# Nanobody substitutions against ribosomal RNA small subunit methyltransferase G

The target was ribosomal RNA small subunit methyltransferase G: MGEFERLRFLLEQKGISLSPDKWARLEAYKSLLLLWGNRFALVSRRDLREGLEKHFADSLLISPYIAGQHVLDLGSGAGFPGIPLAIVLDDKRFTLIESRKKKCAFLREVRRELGLENIEVVNARWEDLEYEADIALARATGGVEKLLDELPHLLKKGGYLLLYSADKRLDLRPERIETIENPYRPAPFYLLFIRRD

The starting nanobody, numbered sequentially along its chain, was: QVQLQESGGGLVQAGGSLRLSCAASGTGSLMGAPGWYRQAPGKEREFVAAIFRSGFADYADSVKGRFTISRDNAKNTVYLQMNSLKPEDTAVYYCAVVMLNLVVLRAGLYWGQGTQVTVSS

Backbone model:
């Protein structure tokens, strides 16, 4: 009921309305993270103190930009943004790629507990994989240049890397930049659209 | 409504054993990802053990080899077998569960009221 009430209001102001069963699955996922996530090194003690709503908002606010049918979540970690997006966009296929075995074990249990038929968890480094996905999701960290070199192996021609970034990173020559204002955070972040040619 | 009934605590001599149980009732729902936390006086609540529906179980390092978590889905109950108990295991033990019920559209994190375990030296 009330834990996601502010988030619901914010999403509705952005034209994002979710059915009650999707809210129940999001609540169950939050509960799994609160109860067990710290044990799997997926949520920090700061996250436990401050709440997880900021991560849900980061994930769900980009849902209007997810085109196509097959989405890769590169370095999925705790499952943000892949799991919230898979709950909401239940007609799309999500492949959660995570190199840490223990994190993948948790993600597989989340899939089972929530009944998420549209998710696949892959314990691998994305550098070692071949896909023809429409979208790849990632955070701007060290090594983004390597990721750009691997886009031909991960995406269809004309597909997009959607990159979460604190900066506009004009050096990466994004085709499009969206400023995402998340009220749970002190500053906006940017979603950088980088096309695979 | 989910109700959690904890039992099995008490006073025990060091080296002894106790078996905690936590039964869920009220909704008819299967317990999802049940486990145990504990809290000693003046300390933060800490993870003890969890067991997922798949049967995958995880334990705090301090209890590995001595504690065993199990579940009985027919009785909607989770158990914690505590062997070789030490005075530092003295705490209030809390059952915790995540529930998802898509028929009544309810989900959440539920805690028991706690059961005292006291291990005398």
């Amino acid at each position: 009921m009330g834990e996601f009430e502010r988030l619901r209001f914010l999403l509705e102001q952005k034209g994002i309305s979710l059915s009650p069963d999707k809210w129940a699955r999001l609540e169950a996922y939050k509960s799994l993270l609160l109860l067990w996530g710290n044990r799997f090194a997926l949520v920090s003690r700061r996250d436990l103190r401050e709440g997880l709503e900021k991560h849900f908002a980061d994930s769900l606010l980009i849902s209007p930009y997810i085109a196509g049918q097959h989405v890769l979540d590169l370095g999925s970690g705790a499952g943000f943004p892949g799991i919230p997006l898979a709950i909401v966009l239940d007609d799309k296929r999500f492949t959660l790629i995570e190199s840490r075995k223990k994190k993948c074990a948790f993600l597989r249990e989340v899939r089972r507990e929530l009944g998420l038929e549209n998710i696949e968890v892959v314990n691998a480094r994305w550098e070692d994989l071949e896909y023809e996905a429409d979208i790849a999701l990632a955070r701007a960290t060290g090594g983004v240049e390597k990721l750009l070199d691997e886009l031909p192996h991960l995406l269809k021609k004309g597909g997009y890397l959607l990159l979460y970034s604190a900066d506009k990173r004009l050096d990466l020559r994004p085709e499009r930049i969206e400023t995402i204002e998340n009220p749970y955070r002190p500053a906006p972040f940017y979603l950088l659209f980088i096309r695979r040619d | 409504q989910v109700q959690l009934q904890e039992s099995g605590g008490g006073l025990v001599q060091a080296g002894g054993s106790l078996r905690l149980s936590c039964a869920a009732s009220g909704t008819g729902s299967l317990m999802g990802a049940p486990g145990w936390y504990r809290q000693a006086p003046g300390k933060e609540r800490e993870f003890v053990a969890a067991i997922f529906r798949s049967g995958f179980a995880d334990y705090a390092d301090s209890v590995k080899g001595r504690f065993t978590i199990s579940r009985d889905n027919a009785k909607n109950t989770v158990y914690l077998q505590m062997n070789s108990l030490k005075p530092e295991d003295t705490a209030v033990y809390y059952c915790a569960v995540v529930m998802l019920n898509l028929v009544v559209l309810r989900a959440g994190l539920y805690w028991g009221q706690g059961t005292q375990v006291t291990v005398s030296s």

All structures and binding effects described here were computed, and none was tested experimentally.

## 1. F56L and L102N

Combining F56L in CDR2 with L102N in CDR3 greatly reduced predicted binding. Binder Phe56 had rested against target Phe40, whereas leucine only grazed target Trp36. Binder Leu102 had touched target Arg25, but asparagine found no stable partner. Binder Ala33 also lost its backbone hydrogen bond to Trp36. Removing an aromatic pairing was a plausible cause, although the two substitutions could not be separated. The starting design remained the current lead.

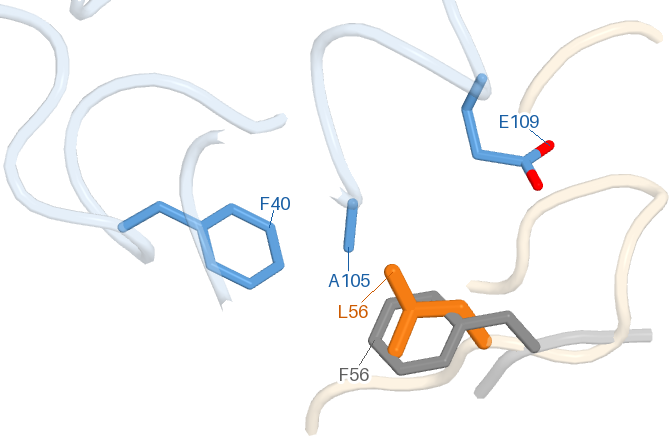
F56L is shown near target Phe40, Ala105 and Glu109, with the old side chain gray, the new one orange and target residues blue. Throughout, dashed lines are the polar contacts of just the one model drawn; the description keeps to bonds found in a majority of the models.

## 2. G32L and L105E

Predicted affinity increased with G32L in CDR1 and L105E in CDR3. Binder Gly32 had scarcely reached target Glu113, while leucine lay against it. Binder Ala33 and Arg53 gained hydrogen bonds to that glutamate, and binder Phe52 gained contact with it. Glu105 kept the old leucine's contacts with target Pro20 and Asp21, but placed a negative charge beside the aspartate. The closer fit around Glu113 therefore seemed the likelier source of the gain. Both substitutions entered the current lead.

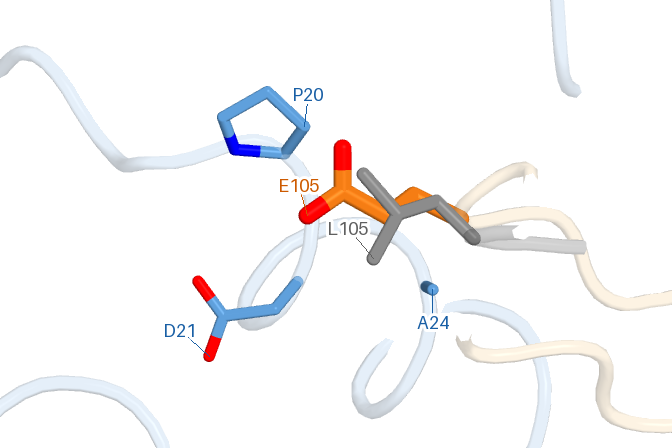
L105E is shown with target Pro20, Asp21 and Ala24.

## 3. L32R and S54Q

The mutant carrying L32R in CDR1 and S54Q in CDR2 was disfavored by the calculation. Binder Arg32 stayed against target Glu113 and hydrogen-bonded to its backbone, but formed no salt bridge. Binder Ala33 and Arg53 each lost a hydrogen bond to Glu113. Gln54 traded the serine's hydrogen bond to target Glu109 for contact with target Arg112. The longer side chains may have disturbed the polar contacts along this helix, and neither was kept.

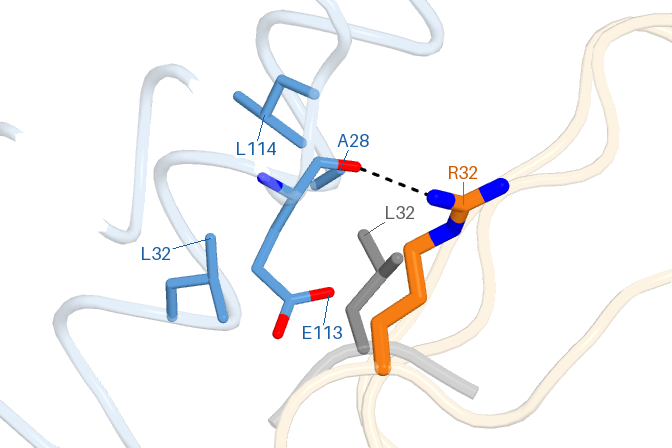
L32R is shown with target Ala28, Leu32, Glu113 and Leu114.

## 4. S29Y and E105N

Together, S29Y in CDR1 and E105N in CDR3 were predicted to stabilize the complex. Neither serine nor tyrosine at binder position 29 made a lasting target contact. Binder Asn105 still met target Pro20 and Asp21, now without a like charge next to the aspartate. Relief of that repulsion was the simplest interpretation, though an indirect effect of Tyr29 remained possible. This mutant became the current lead.

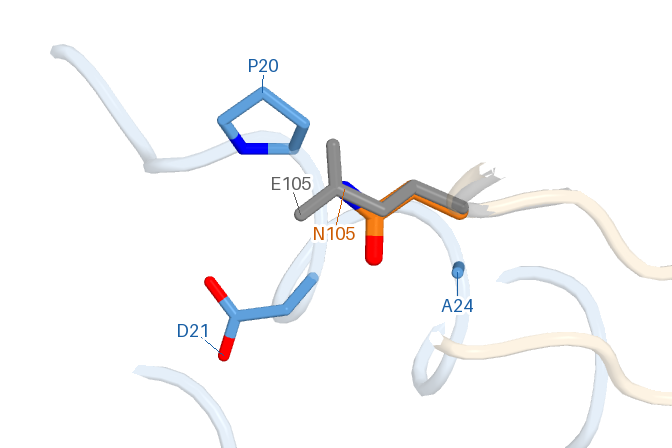
E105N is shown with target Pro20, Asp21 and Ala24.

## 5. A33W and F52N

With A33W in CDR1 and F52N in CDR2, predicted binding was essentially unchanged. Binder Trp33 kept the alanine's backbone hydrogen bonds to target Trp36 and Glu113, and spread across target Leu32, Trp36, Phe40, Phe106 and Glu109. Binder Asn52 gave up the phenylalanine's contact with Glu113 but hydrogen-bonded to Glu109, while binder Ser54 and Phe56 lost their contacts with Glu109. The added ring may have offset the one removed. The current lead was retained.

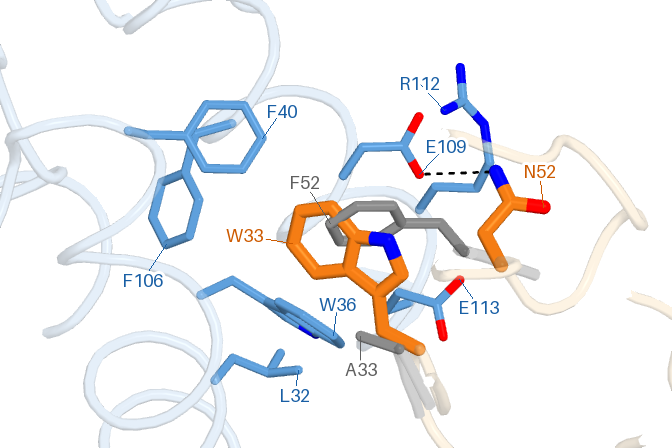
A33W and F52N are shown with target Leu32, Trp36, Phe40, Phe106, Glu109, Arg112 and Glu113.

## 6. A33G

On its own, A33G in CDR1 left predicted affinity about the same. Glycine preserved both backbone hydrogen bonds, to target Trp36 and Glu113. Such bonds need no side chain, which suggested that the alanine methyl group contributed little. The substitution was not carried forward.

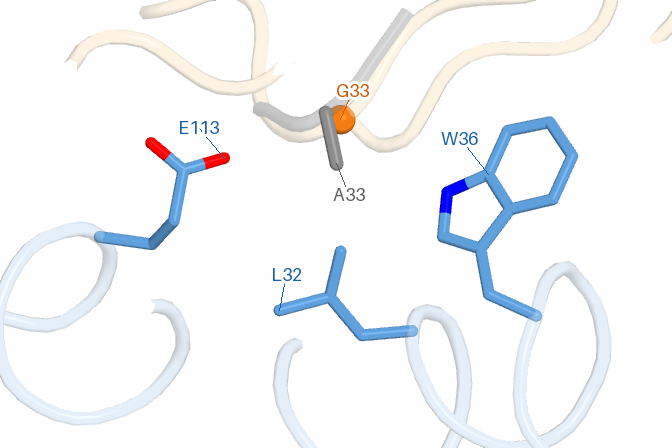
A33G is shown with target Leu32, Trp36 and Glu113.

## 7. L32F and F56L

Pairing L32F in CDR1 with F56L in CDR2 was predicted to destabilize the complex severely. Binder Phe32 reached target Leu114 as well as Glu113, but neighboring Ala33 lost its backbone hydrogen bond to Glu113. Binder Phe56 had covered target Phe40 and Glu109, whereas leucine only brushed Glu109. This second large loss involving F56L suggested a need for the broad aromatic face, although Phe32 could also have contributed. The current lead stood.

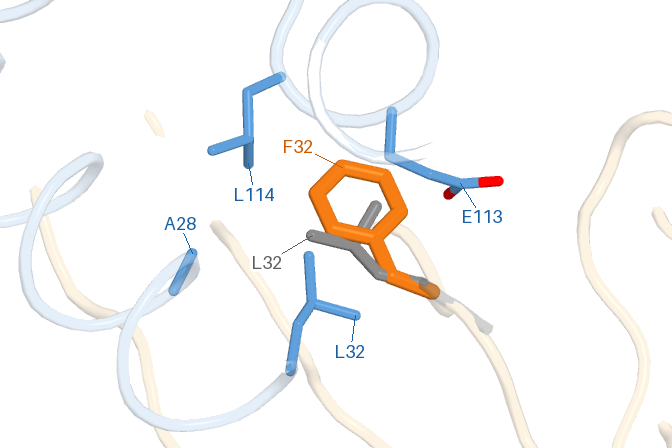
L32F is shown with target Ala28, Leu32, Glu113 and Leu114.

## 8. F52L and A96L

Predicted affinity decreased with F52L in CDR2 and A96L at the base of CDR3. Binder Leu52 touched target Trp36 and Glu109 but lost the phenylalanine's contact with Glu113. Binder Leu96 met target Leu35, as alanine had, while framework Tyr37 lost both its packing against Leu35 and its hydrogen bond to that residue's backbone. The larger side chain at 96 may have crowded the tyrosine, but its effect was not isolated. Neither substitution was adopted.

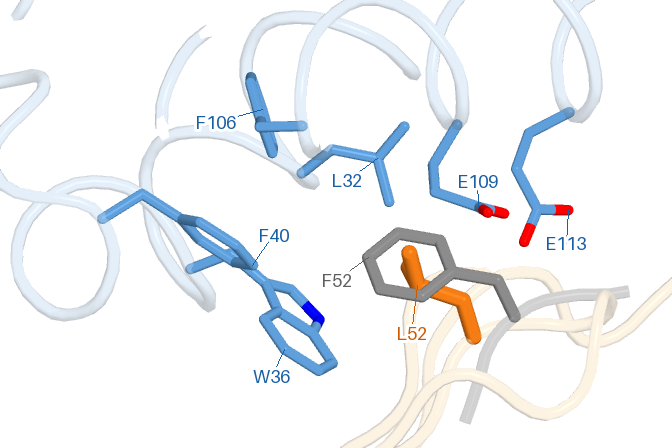
F52L is shown with target Leu32, Trp36, Phe40, Phe106, Glu109 and Glu113.

## 9. L32S

The single CDR1 substitution L32S reduced predicted binding. Serine stayed in contact with target Glu113 and added a hydrogen bond to it. However, binder Ala33 lost its backbone bond to Glu113, Phe52 lost contact with the same residue, and Phe56 lost contact with target Glu109. Leucine's nonpolar bulk probably supported the fit of the surrounding loops better than a small polar group could. The current lead kept Leu32.

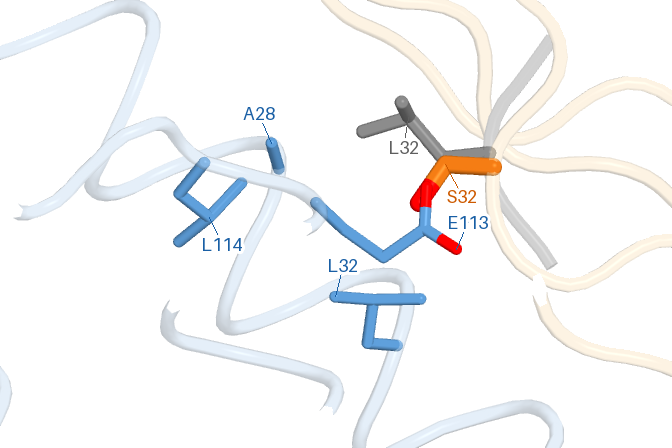
L32S is shown with target Ala28, Leu32, Glu113 and Leu114.

## 10. A33L

Predicted binding was little changed by A33L in CDR1. Leucine added nonpolar contacts with target Leu32 and Trp36 and kept the backbone hydrogen bond to Trp36, but lost the one to Glu113. Binder Phe56 also lost contact with target Phe40 and Glu109. As with glycine and tryptophan, position 33 appeared to accept a change of size without net benefit, and alanine was retained.

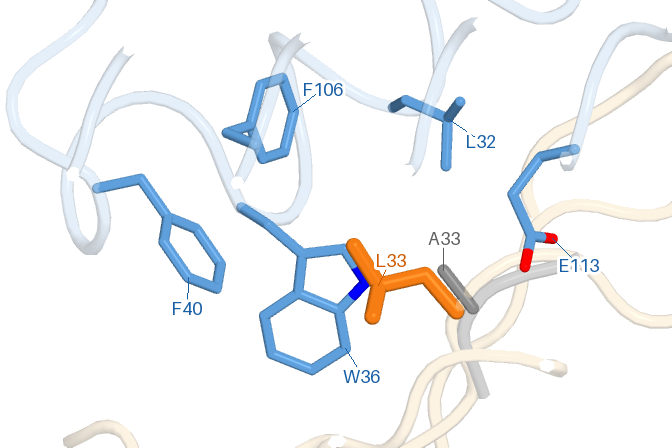
A33L is shown with target Leu32, Trp36, Phe40, Phe106 and Glu113.

## 11. L32F and S54T

The calculation strongly disfavored L32F in CDR1 combined with S54T in CDR2. Binder Phe32 again extended from target Glu113 to Leu114, and binder Ala33 again lost its bond to Glu113. Thr54 lacked the serine's hydrogen bond to target Glu109 and only skimmed that residue and Arg112. An oversized ring at 32, a branched side chain at 54, or both may have spoiled the fit. The current lead was not replaced.

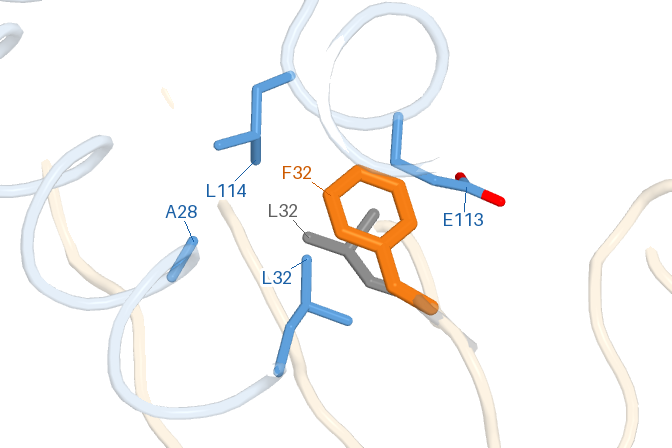
L32F is shown with target Ala28, Leu32, Glu113 and Leu114.

## 12. P34G

Introducing P34G in CDR1 improved predicted binding. The residue itself made little contact, with proline grazing target Trp36 and glycine grazing Leu35. Nearby, binder Ala50 gained contact with Leu35, and binder Phe52 with target Leu32 and Phe106. Removing the rigid proline may have let the binder settle against this hydrophobic patch. The gain came despite losing the bond from binder Ala33 to target Glu113 and the contact from binder Phe56 to target Phe40, so neither seemed essential. Gly34 joined the current lead.

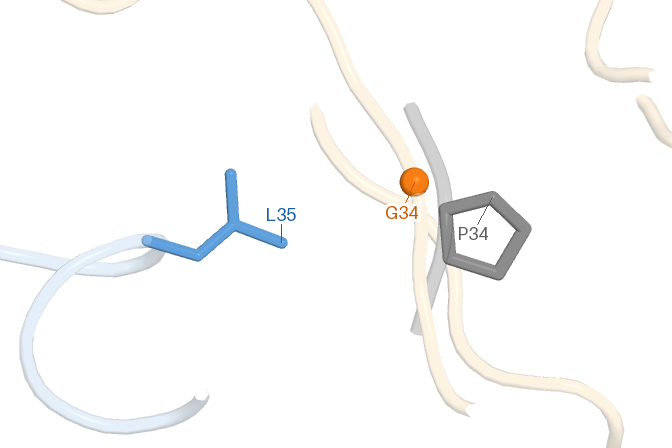
P34G is shown with target Leu35.

## 13. L100V and R106Y

The CDR3 pair L100V and R106Y had no clear effect on predicted affinity. The shorter Val100 lost the leucine's contact with target Ala24, and binder Leu102 lost contact with target Arg25. Tyr106, like the arginine before it, hardly reached Ala24. These peripheral contacts appeared to matter little, and the current lead was kept.

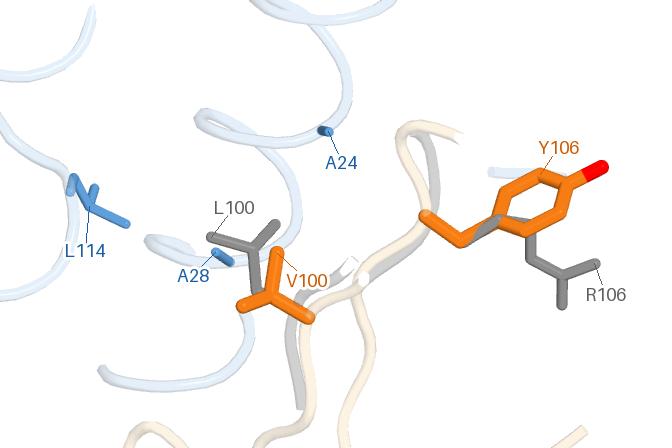
L100V and R106Y are shown with target Ala24, Ala28 and Leu114.

## 14. D58S and R106K

In the calculation, D58S in CDR2 with R106K in CDR3 was roughly neutral. Binder Ser58 preserved the aspartate's packing and hydrogen bond with target Trp36, but lost the salt bridge to target Arg39. Binder Tyr59 lost its backbone bond to Arg39, while Tyr37 gained a bond to the backbone of target Leu34. Lys106, like arginine, only brushed target Ala24. The salt bridge was apparently dispensable or compensated. Neither substitution was carried forward.

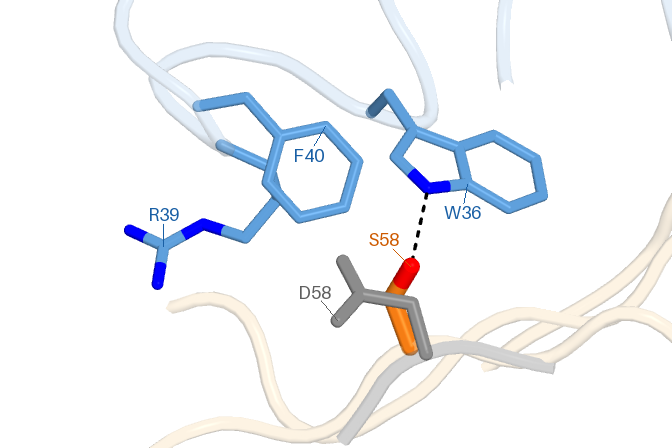
D58S is shown with target Trp36, Arg39 and Phe40.

## 15. L102G

Removing a CDR3 side chain with L102G left predicted binding effectively unchanged. The leucine's contact with target Arg25 disappeared and nothing replaced it. That contact thus seemed minor, which pointed toward F56L as the main liability in the first mutant, although asparagine at 102 was never tested alone. The current lead retained Leu102.

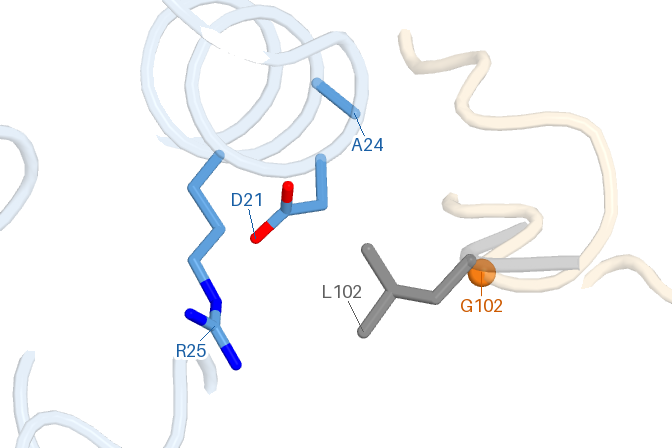
L102G is shown with target Asp21, Ala24 and Arg25.

## 16. A33L and V98S

Predicted affinity held about level with A33L in CDR1 and V98S in CDR3. Binder Leu33 extended the alanine's contact with target Trp36 to target Leu32 and Leu35. Binder Ser98 gave up the valine's contacts with those two leucines, but stayed against target Ser31 and hydrogen-bonded to it. One position may have supplied the hydrophobic coverage that the other lost. The current lead stayed in place.

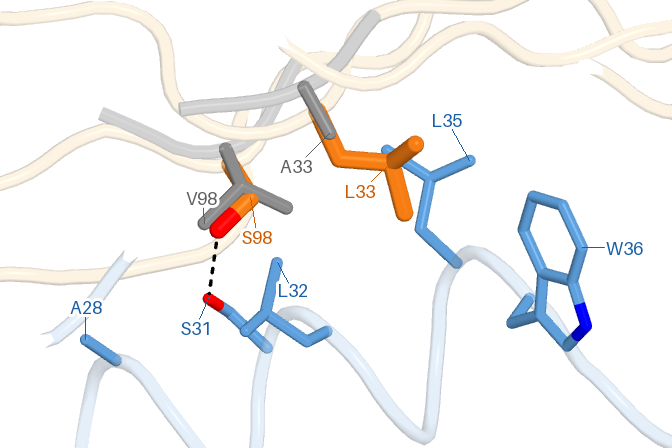
V98S and A33L are shown with target Ala28, Ser31, Leu32, Leu35 and Trp36.

## The resulting design

The best design was the mutant from trial 12, carrying S29Y, G32L, P34G and L105N relative to the start. Its predicted binding was greatly improved, and its interface was modeled with confidence.

Its sequence was: QVQLQESGGGLVQAGGSLRLSCAASGTGYLMLAGGWYRQAPGKEREFVAAIFRSGFADYADSVKGRFTISRDNAKNTVYLQMNSLKPEDTAVYYCAVVMLNLVVNRAGLYWGQGTQVTVSS

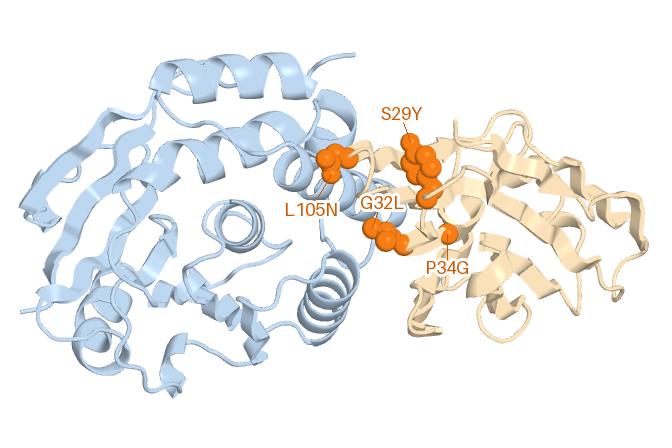
The whole final complex is shown with the target pale blue, the binder pale orange and the side chains that differ from the start as orange spheres.

## What the predictions favored for this target

The modeled interface centered on a hydrophobic patch of target Leu32, Leu35, Trp36 and Phe106, flanked by Glu109 and Glu113. Binder Ala33, Ala50, Phe52 and Val98 covered the patch, while Tyr37 and Leu109 added hydrogen bonds to target Leu35 and Ser31, respectively. Binder Arg53 formed a salt bridge with Glu113. Positions 37, 50, 53 and 109 were never varied, so their importance was inferred from contacts alone.

The predictions favored a medium-sized aliphatic leucine at binder position 32 and glycine in place of proline at 34, both supported by single substitutions. Evidence from paired substitutions also favored aromatic Phe56 and small, hydrogen-bonding Ser54 beside target Glu109, and a neutral residue at binder position 105 beside target Asp21. Binder positions 33 and 102 were tolerant, as were 58, 98, 100 and 106 in the pairs tried.

The calculations argued against serine at binder position 32 and, less directly, against arginine or phenylalanine there, leucine at 56, larger residues at 54, an acid at 105, and leucines at 52 and 96 together. Overall, they favored side chains that preserved the fit of CDR1 and CDR2 against the target helices over those that merely added a contact of their own.